Side-chain choices for a minibinder against an Acetobacterium DUF4258 protein

The most distinctive residue at this site is a phenylalanine on a target loop, with side chains from two binder helices gathered around it. The target is a DUF4258 domain-containing protein from Acetobacterium, and the binder is a helical minibinder of 69 residues.

Target sequence, which may be one domain of the protein: MKIEDLRGLYEKDVVFFTQHVIERCKQRNIRPKHIRIAVMSGSIIEDYPDDFLTPSCLILGYIAPDTPLHIVIASNGESAKIVTAYYPDPDKWMSDMKTRKEFEQ

Starting binder: QNKTINAIRGEFFELTKGAKTKEELLEQMEISFFDLLREYRAIEGLTKRETDANLARFLKFSKKLAKSN

Structure prediction before any mutation:
Amino acid sequence: MKIEDLRGLYEKDVVFFTQHVIERCKQRNIRPKHIRIAVMSGSIIEDYPDDFLTPSCLILGYIAPDTPLHIVIASNGESAKIVTAYYPDPDKWMSDMKTRKEFEQ
Amino acid sequence: QNKTINAIRGEFFELTKGAKTKEELLEQMEISFFDLLREYRAIEGLTKRETDANLARFLKFSKKLAKSN
Repeated sequence: MKIEDLRGLYEKDVVFFTQHVIERCKQRNIRPKHIRIAVMSGSIIEDYPDDFLTPSCLILGYIAPDTPLHIVIASNGESAKIVTAYYPDPDKWMSDMKTRKEFEQ
Repeated sequence: QNKTINAIRGEFFELTKGAKTKEELLEQMEISFFDLLREYRAIEGLTKRETDANLARFLKFSKKLAKSN
């Protein structure tokens, strides 16, 4: 999956949220505009082109200079669904917010 | 790992409890479970093996539900 294709889906207004994702975002203080910002300026940091059912990816974007946001998107190339969004936990991610910490290194 | 699977199952039940028919339940199960598994894989850092184990358990559960009338 390429980030430019996902940005194109935003321009076509075919990026959708489920009620579940809306509730999670409210709980986490994440607004839809923050997700759009992160997709428009971010990059794919994990790609699952052969994922079950629909291809998916994990995106890192910054909604402010020191505020990273992670977004999981699933897409068939014609539309996209926001699966979840969250602020990455610094206990699980290296300082670049795109490399997972390991327990036994 | 068992803890992660149990958390997914709990959230799955909440997302699907509004279903009125077996067909609606099965459709909701596929959509909700795959999305929850993607979410937990990202947040919890599931390995491929852990992800495949959760998928296999869901498929087993889904077969049982599809056979019940």

In the starting design, binder F34 and L37 in helix 2 and T51 and L55 in helix 3 all touch that phenylalanine, target F52. Helix 2 also offers the target a run of charged side chains, and helix 1 adds a salt bridge. All structures and outcomes here come from prediction, and none is a laboratory measurement. Each mutant is made from the best design so far and compared with it.

1. When D35L is modeled, the complex with the target is essentially unaffected. Binder D35, in helix 2, forms a salt bridge with target K81 and lies against target V83. Leucine gives up both and rests on target T18 and H20 instead, while binder R38 picks up contact with target S56. The new packing may offset the lost charge pair. The design keeps D35.

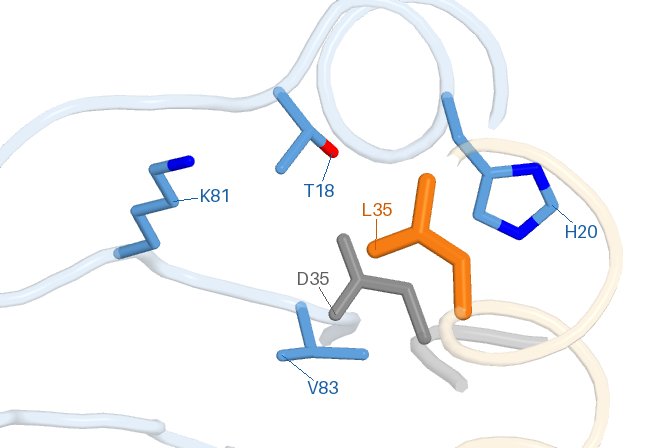
D35L with target T18, H20, K81 and V83; close-ups show the old side chain in gray, the new one in orange and target residues in blue. Dashes in these pictures mark polar contacts in a single prediction; a bond that most other predictions lack is treated as absent in the text.

2. The predicted binding call for R41V is a loss. Binder R41, in helix 2, leans on target Y48, pairs with target D51 and hydrogen bonds to target S56. Valine is short and uncharged, so it probably cannot replace those interactions, although the mutant has no reliable placement on the target to inspect. R41 stays.

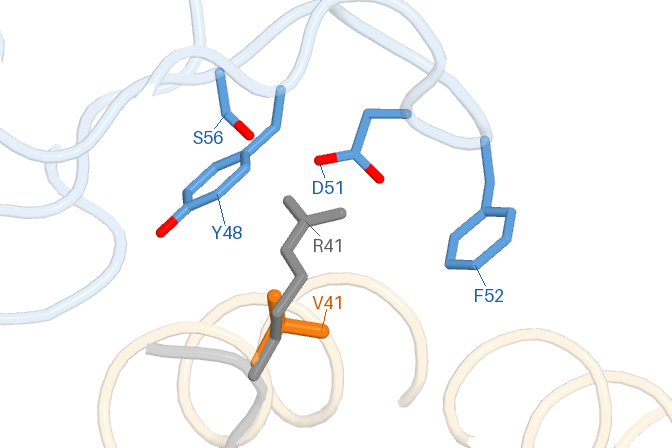
R41V with target Y48, D51, F52 and S56.

3. Our model suggests that E39L severely hinders recognition of the target. Binder E39, in helix 2, forms salt bridges with target R24 and R28, hydrogen bonds with target H20 and T84, and also packs against that threonine. The leucine mutant cannot be placed with confidence. My reading is that a patch so rich in positive charge and hydrogen bond donors needs a carboxylate, and E39 is retained.

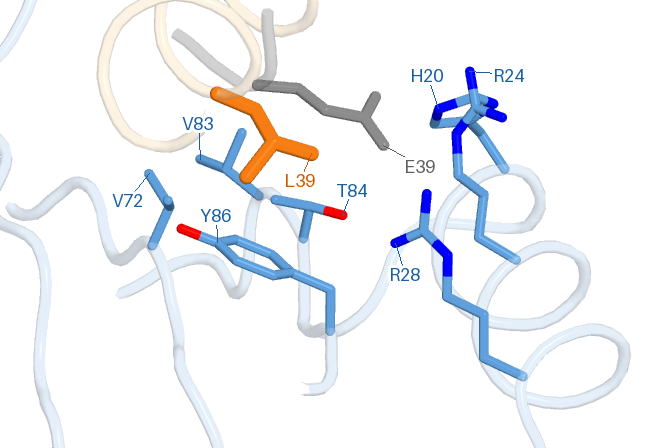
E39L, laid onto the earlier design's pose, with target H20, R24, R28, V72, V83, T84 and Y86.

4. Due to F34S, the modeled interaction is reinforced. Binder F34, in helix 2, sits against target F52 and L53, whereas serine touches only F52. Trading away an aromatic contact looks unpromising, but the large ring may crowd the target loop, and a small residue could let it settle against the helix. F34S is carried forward.

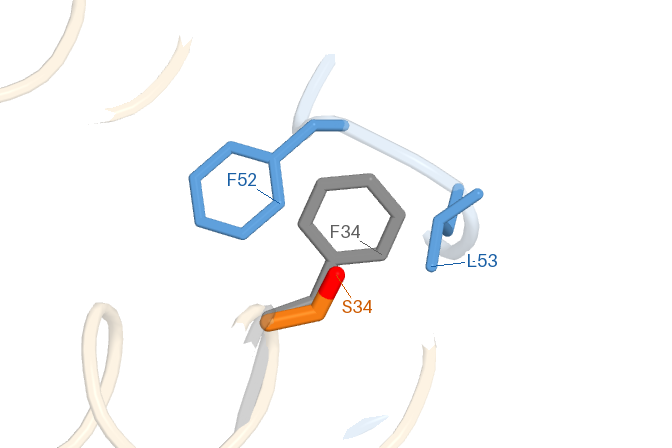
F34S with target F52 and L53.

5. When R38K is introduced into the best design so far, predicted binding improves. Binder R38, in helix 2, pairs with target D51, hydrogen bonds to the backbone of target F52 and T54, and contacts target F52 and V83. Lysine preserves the salt bridge and the F52 backbone bond while lying along target D51, S56 and V83. Around target F52, binder S34 gains a hydrogen bond to the backbone, binder L59 comes into contact and binder L37 drops away. The slimmer cation seems to fit this space better, and R38K is carried forward.

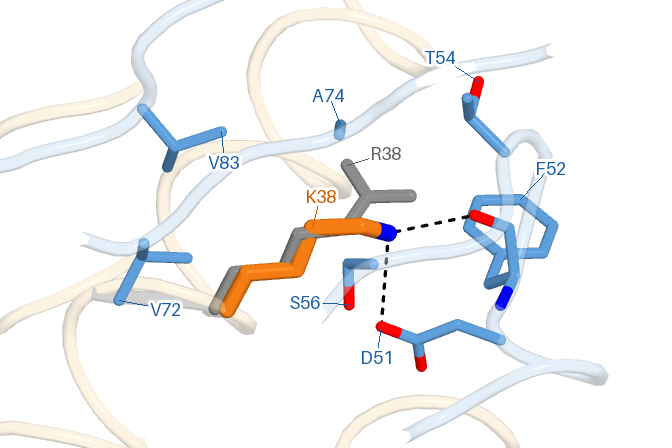
R38K with target D51, F52, T54, S56, V72, A74 and V83.

6. When L55M is modeled, the complex is about as stable as before. Either side chain at this helix 3 position reaches target F52. Binder L37 regains that ring and binder K38 bonds to the backbone of target T54, but binder S34 loses its hold on F52 and K38 leaves target V83. Binder K3 also comes near target R24, a like charge. The gains and losses appear to cancel, and methionine is not adopted.

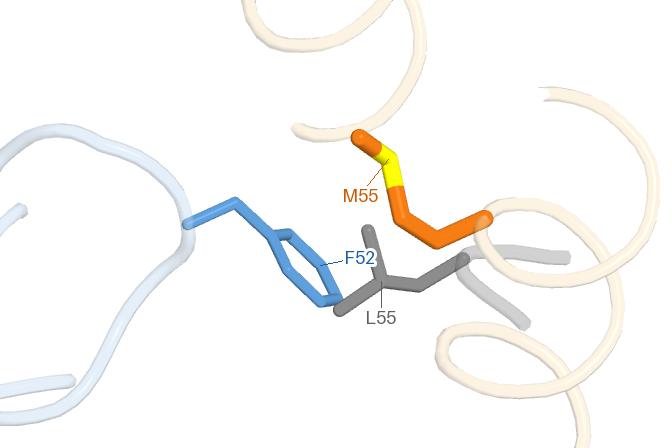
L55M with target F52.

7. The computed binding call for L55V is a gain. Valine still touches target F52, as leucine does, so the differences lie elsewhere. Binder F33 now meets F52, binder K38 bonds to the backbone of target T54, and the backbone of binder R41 bonds to target R100. A shorter side chain on helix 3 may let helix 2 seat differently in this background. L55V is carried forward.

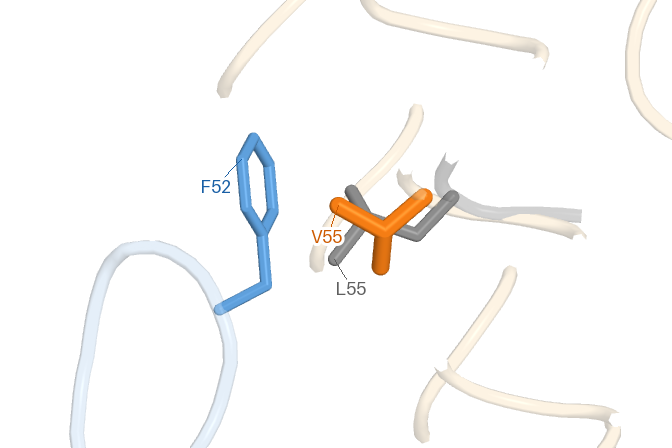
L55V with target F52.

8. Our model suggests that Q1S does not affect recognition of the target. This position is in the loop at the binder's N terminus, and neither glutamine nor serine makes a lasting contact with the target. That fits a neutral exchange of one polar residue for another. The best design so far is unchanged.

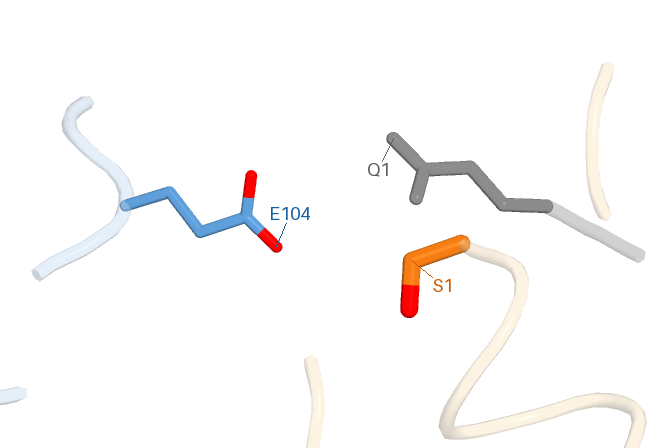
Q1S with target E104.

9. Due to F33V, the predicted interaction is badly undermined. Binder F33, in helix 2, touches target F52, and so does valine. The losses are among its neighbors: binder E30 parts from target F52 and L53, and binder F58 parts from F52. The large ring may therefore support the binder surface that receives the loop, a job valine could be too small for. F33 stays.

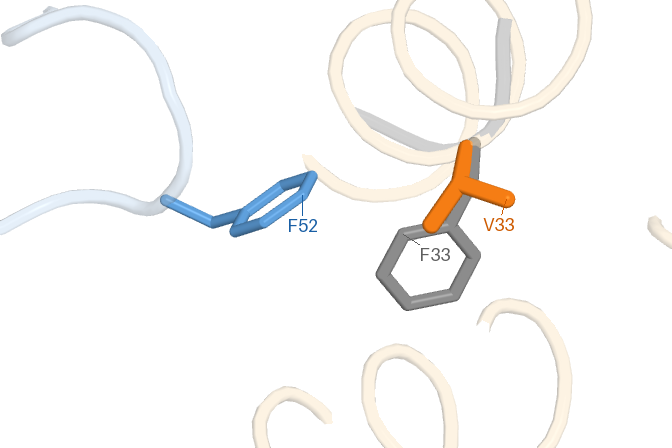
F33V with target F52.

10. When I31V is introduced, computed binding holds steady. Binder I31, in helix 2, only grazes target L53 and K81, and valine does the same. Shortening a side chain by one carbon at the rim of the interface apparently costs little and gains little. The design keeps I31.

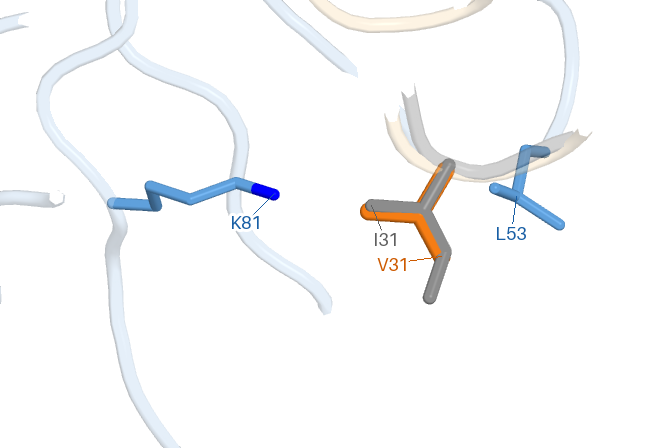
I31V with target L53 and K81.

11. When A42Q is modeled, the complex is strongly destabilized. Binder A42, in helix 2, nestles against target Y86, with backbone hydrogen bonds to target Y86 and R100. Glutamine bonds to target Y48 and R100 and contacts target V72 and Y86, and binder D35 gains packing against target K81. However, binder R41 loses its backbone bond to R100, binder I43 leaves Y86, and binder E44 loses its salt bridge with target K92. The longer side chain probably props this end of the helix away from the target. A42 stays.

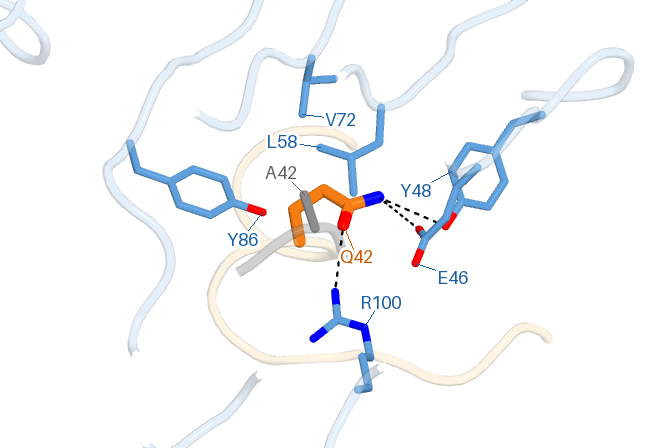
A42Q with target E46, Y48, L58, V72, Y86 and R100.

12. The predicted binding call for E11H is no change. Binder E11, in helix 1, forms a salt bridge with target R24, while histidine finds no consistent partner. That bridge seems dispensable, perhaps because binder E39 also pairs with R24. Two glutamates can share an arginine and still differ greatly in importance. E11 is retained.

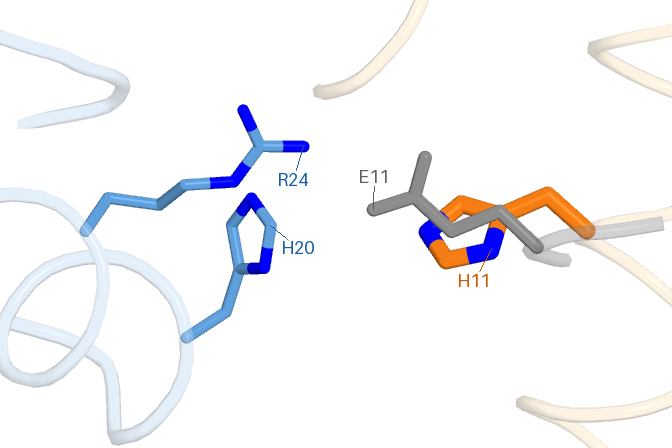
E11H with target H20 and R24.

13. Our model suggests that S34I hinders recognition of the target. In the best design so far, binder S34 touches target F52 and L53 and hydrogen bonds to the F52 backbone. Isoleucine touches both but has no hydroxyl for the bond. Binder E30 and F33 also lose F52, and binder K38 loses target A74. With both phenylalanine and isoleucine faring worse than serine, this position appears to suit a small polar residue. S34 stays.

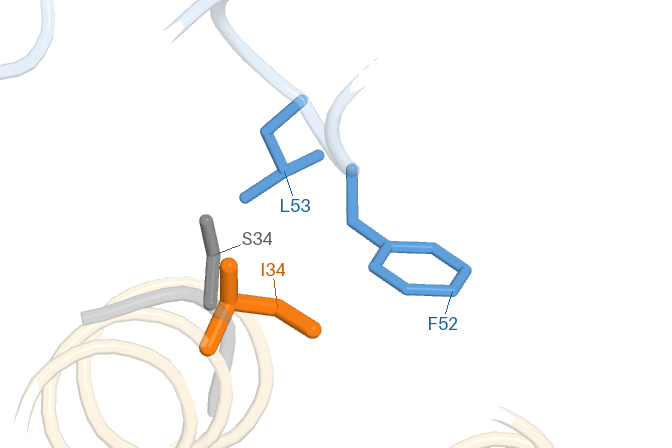
S34I with target F52 and L53.

14. With E30F, the modeled interaction is undisturbed. Binder E30, in helix 2, rests against target F52 and L53, and phenylalanine meets the same pair. The nonpolar stem of glutamate may already provide what packing is useful here, leaving little for a ring to add. The substitution is not kept.

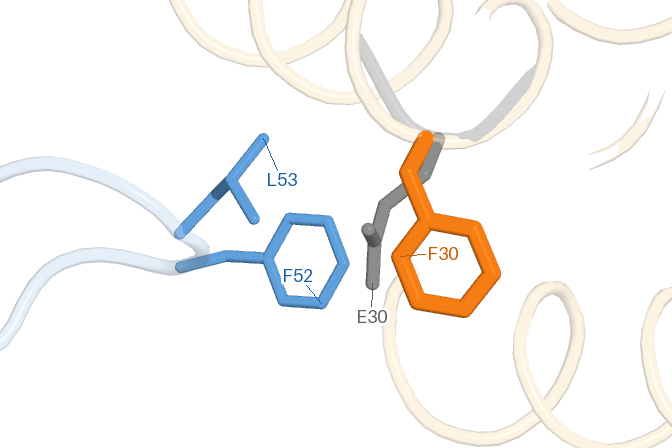
E30F with target F52 and L53.

15. When Q1S, F12V and V55L are introduced together, predicted binding improves. Binder position 1, in the terminal loop, and position 12, in helix 1, have no persistent target contact before or after. Binder position 55 returns to leucine and still touches target F52. Binder F33 and F58 lose contact with F52, and binder A42 loses its backbone bond to target Y86, so the contacts do not explain the gain. Q1S alone is neutral, valine beats leucine in mutant 7, and F12V is not tested alone, so no single substitution can take the credit. All three are carried forward.

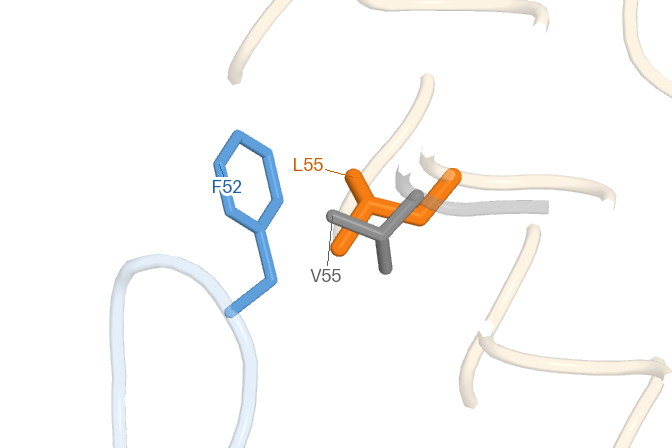
V55L with target F52.

16. When K38L is modeled, the complex is greatly destabilized. Binder K38 runs along target D51, S56 and V83, and its amino group pairs with D51 and bonds to the backbone of target F52 and T54. Leucine retains only the V83 contact, and binder S34 loses both its bond and its packing with F52. The positive tip likely anchors the target loop in a way that hydrophobic bulk cannot. K38 stays.

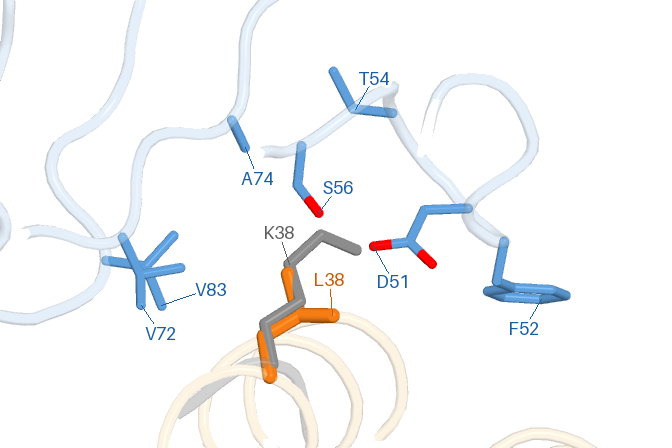
K38L with target D51, F52, T54, S56, V72, A74 and V83.

17. The computed binding call for A42Y is a large loss. Binder A42 touches target Y86 and makes a backbone bond to target R100. Tyrosine keeps that bond but trades Y86 for target Y48, C57, L58 and V72, adding hydrogen bonds to target S56 and C57. Binder L37 and K38 gain packing with target F52, and binder K48 with target Y48. Against that, binder E30 leaves F52, binder S34 loses its bond to the F52 backbone, and K38 leaves S56. As with glutamine, extra bulk seems to disturb the surrounding fit despite the new contacts. A42 is retained.

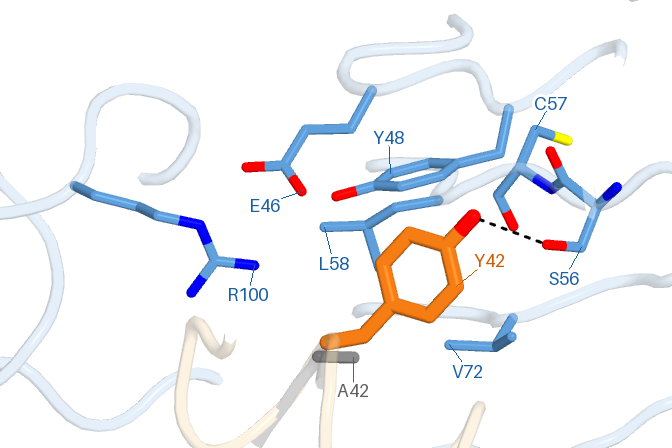
A42Y with target E46, Y48, S56, C57, L58, V72 and R100.

18. Our model suggests that K38W severely hinders recognition of the target. Tryptophan removes the charge that binder K38 presents to target D51 and the nearby loop backbone. No trustworthy bound arrangement emerges, so I can only infer that a broad, neutral ring is a poor substitute for a slender cation. K38 stays.

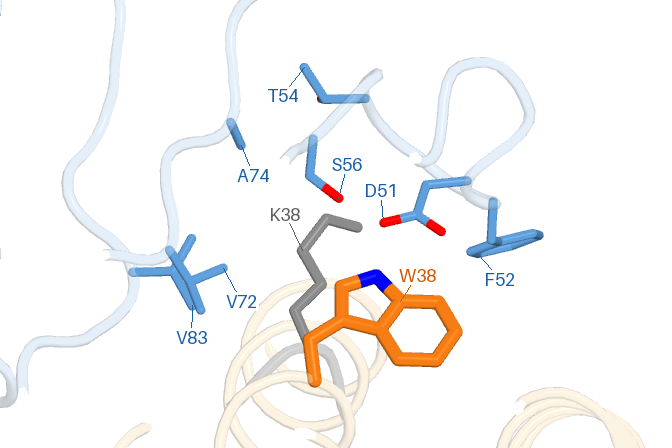
K38W with target D51, F52, T54, S56, V72, A74 and V83.

19. Due to R41G, the predicted interaction is undermined. Glycine gives up the contacts of binder R41 with target Y48, D51 and S56 and merely brushes target R100, while binder A42 slips off target Y86. Glycine may also loosen the helix, but valine fares worse than arginine too, which points to the missing arginine interactions as the shared cause. R41 is retained.

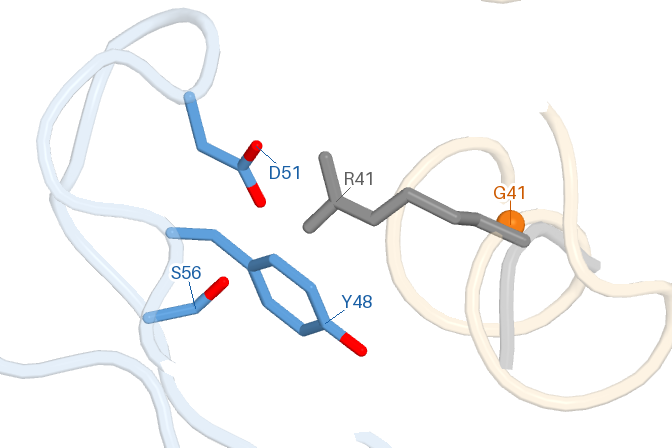
R41G with target Y48, D51 and S56.

The best design overall is mutant 15, which differs from the start by Q1S, F12V, F34S and R38K, with position 55 back at leucine. It is predicted to bind far better than the starting design, and its interface is modeled with confidence.

Final binder: SNKTINAIRGEVFELTKGAKTKEELLEQMEISFSDLLKEYRAIEGLTKRETDANLARFLKFSKKLAKSN

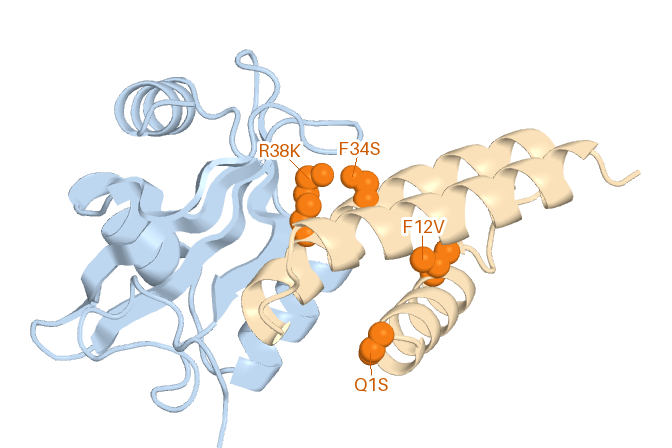
The whole final complex, with the target in pale blue, the binder in pale orange and the side chains that differ from the start as orange spheres.

Against this target, the predictions favor an interface carried by helix 2 and its well-placed charges. Binder position 39 wants glutamate, facing target H20, R24, R28 and T84. Binder position 38 wants a cation for target D51 and the loop backbone, with lysine ahead of arginine, and position 41 wants arginine for target Y48, D51 and S56. Avoid uncharged replacements at these positions, since each one tried lowers predicted binding. The salt bridges from binder E11 and D35 are more negotiable.

The predictions also favor careful sizing. On the binder, keep alanine at 42 beside target Y86 and serine at 34 beside target F52, and avoid larger residues at either, even when they offer more contacts. Keep phenylalanine at 33, where its bulk may be structural. Position 55 suits an aliphatic residue against target F52, with the choice of valine or leucine possibly depending on the rest of the binder, while positions 1, 30 and 31 tolerate the substitutions tried.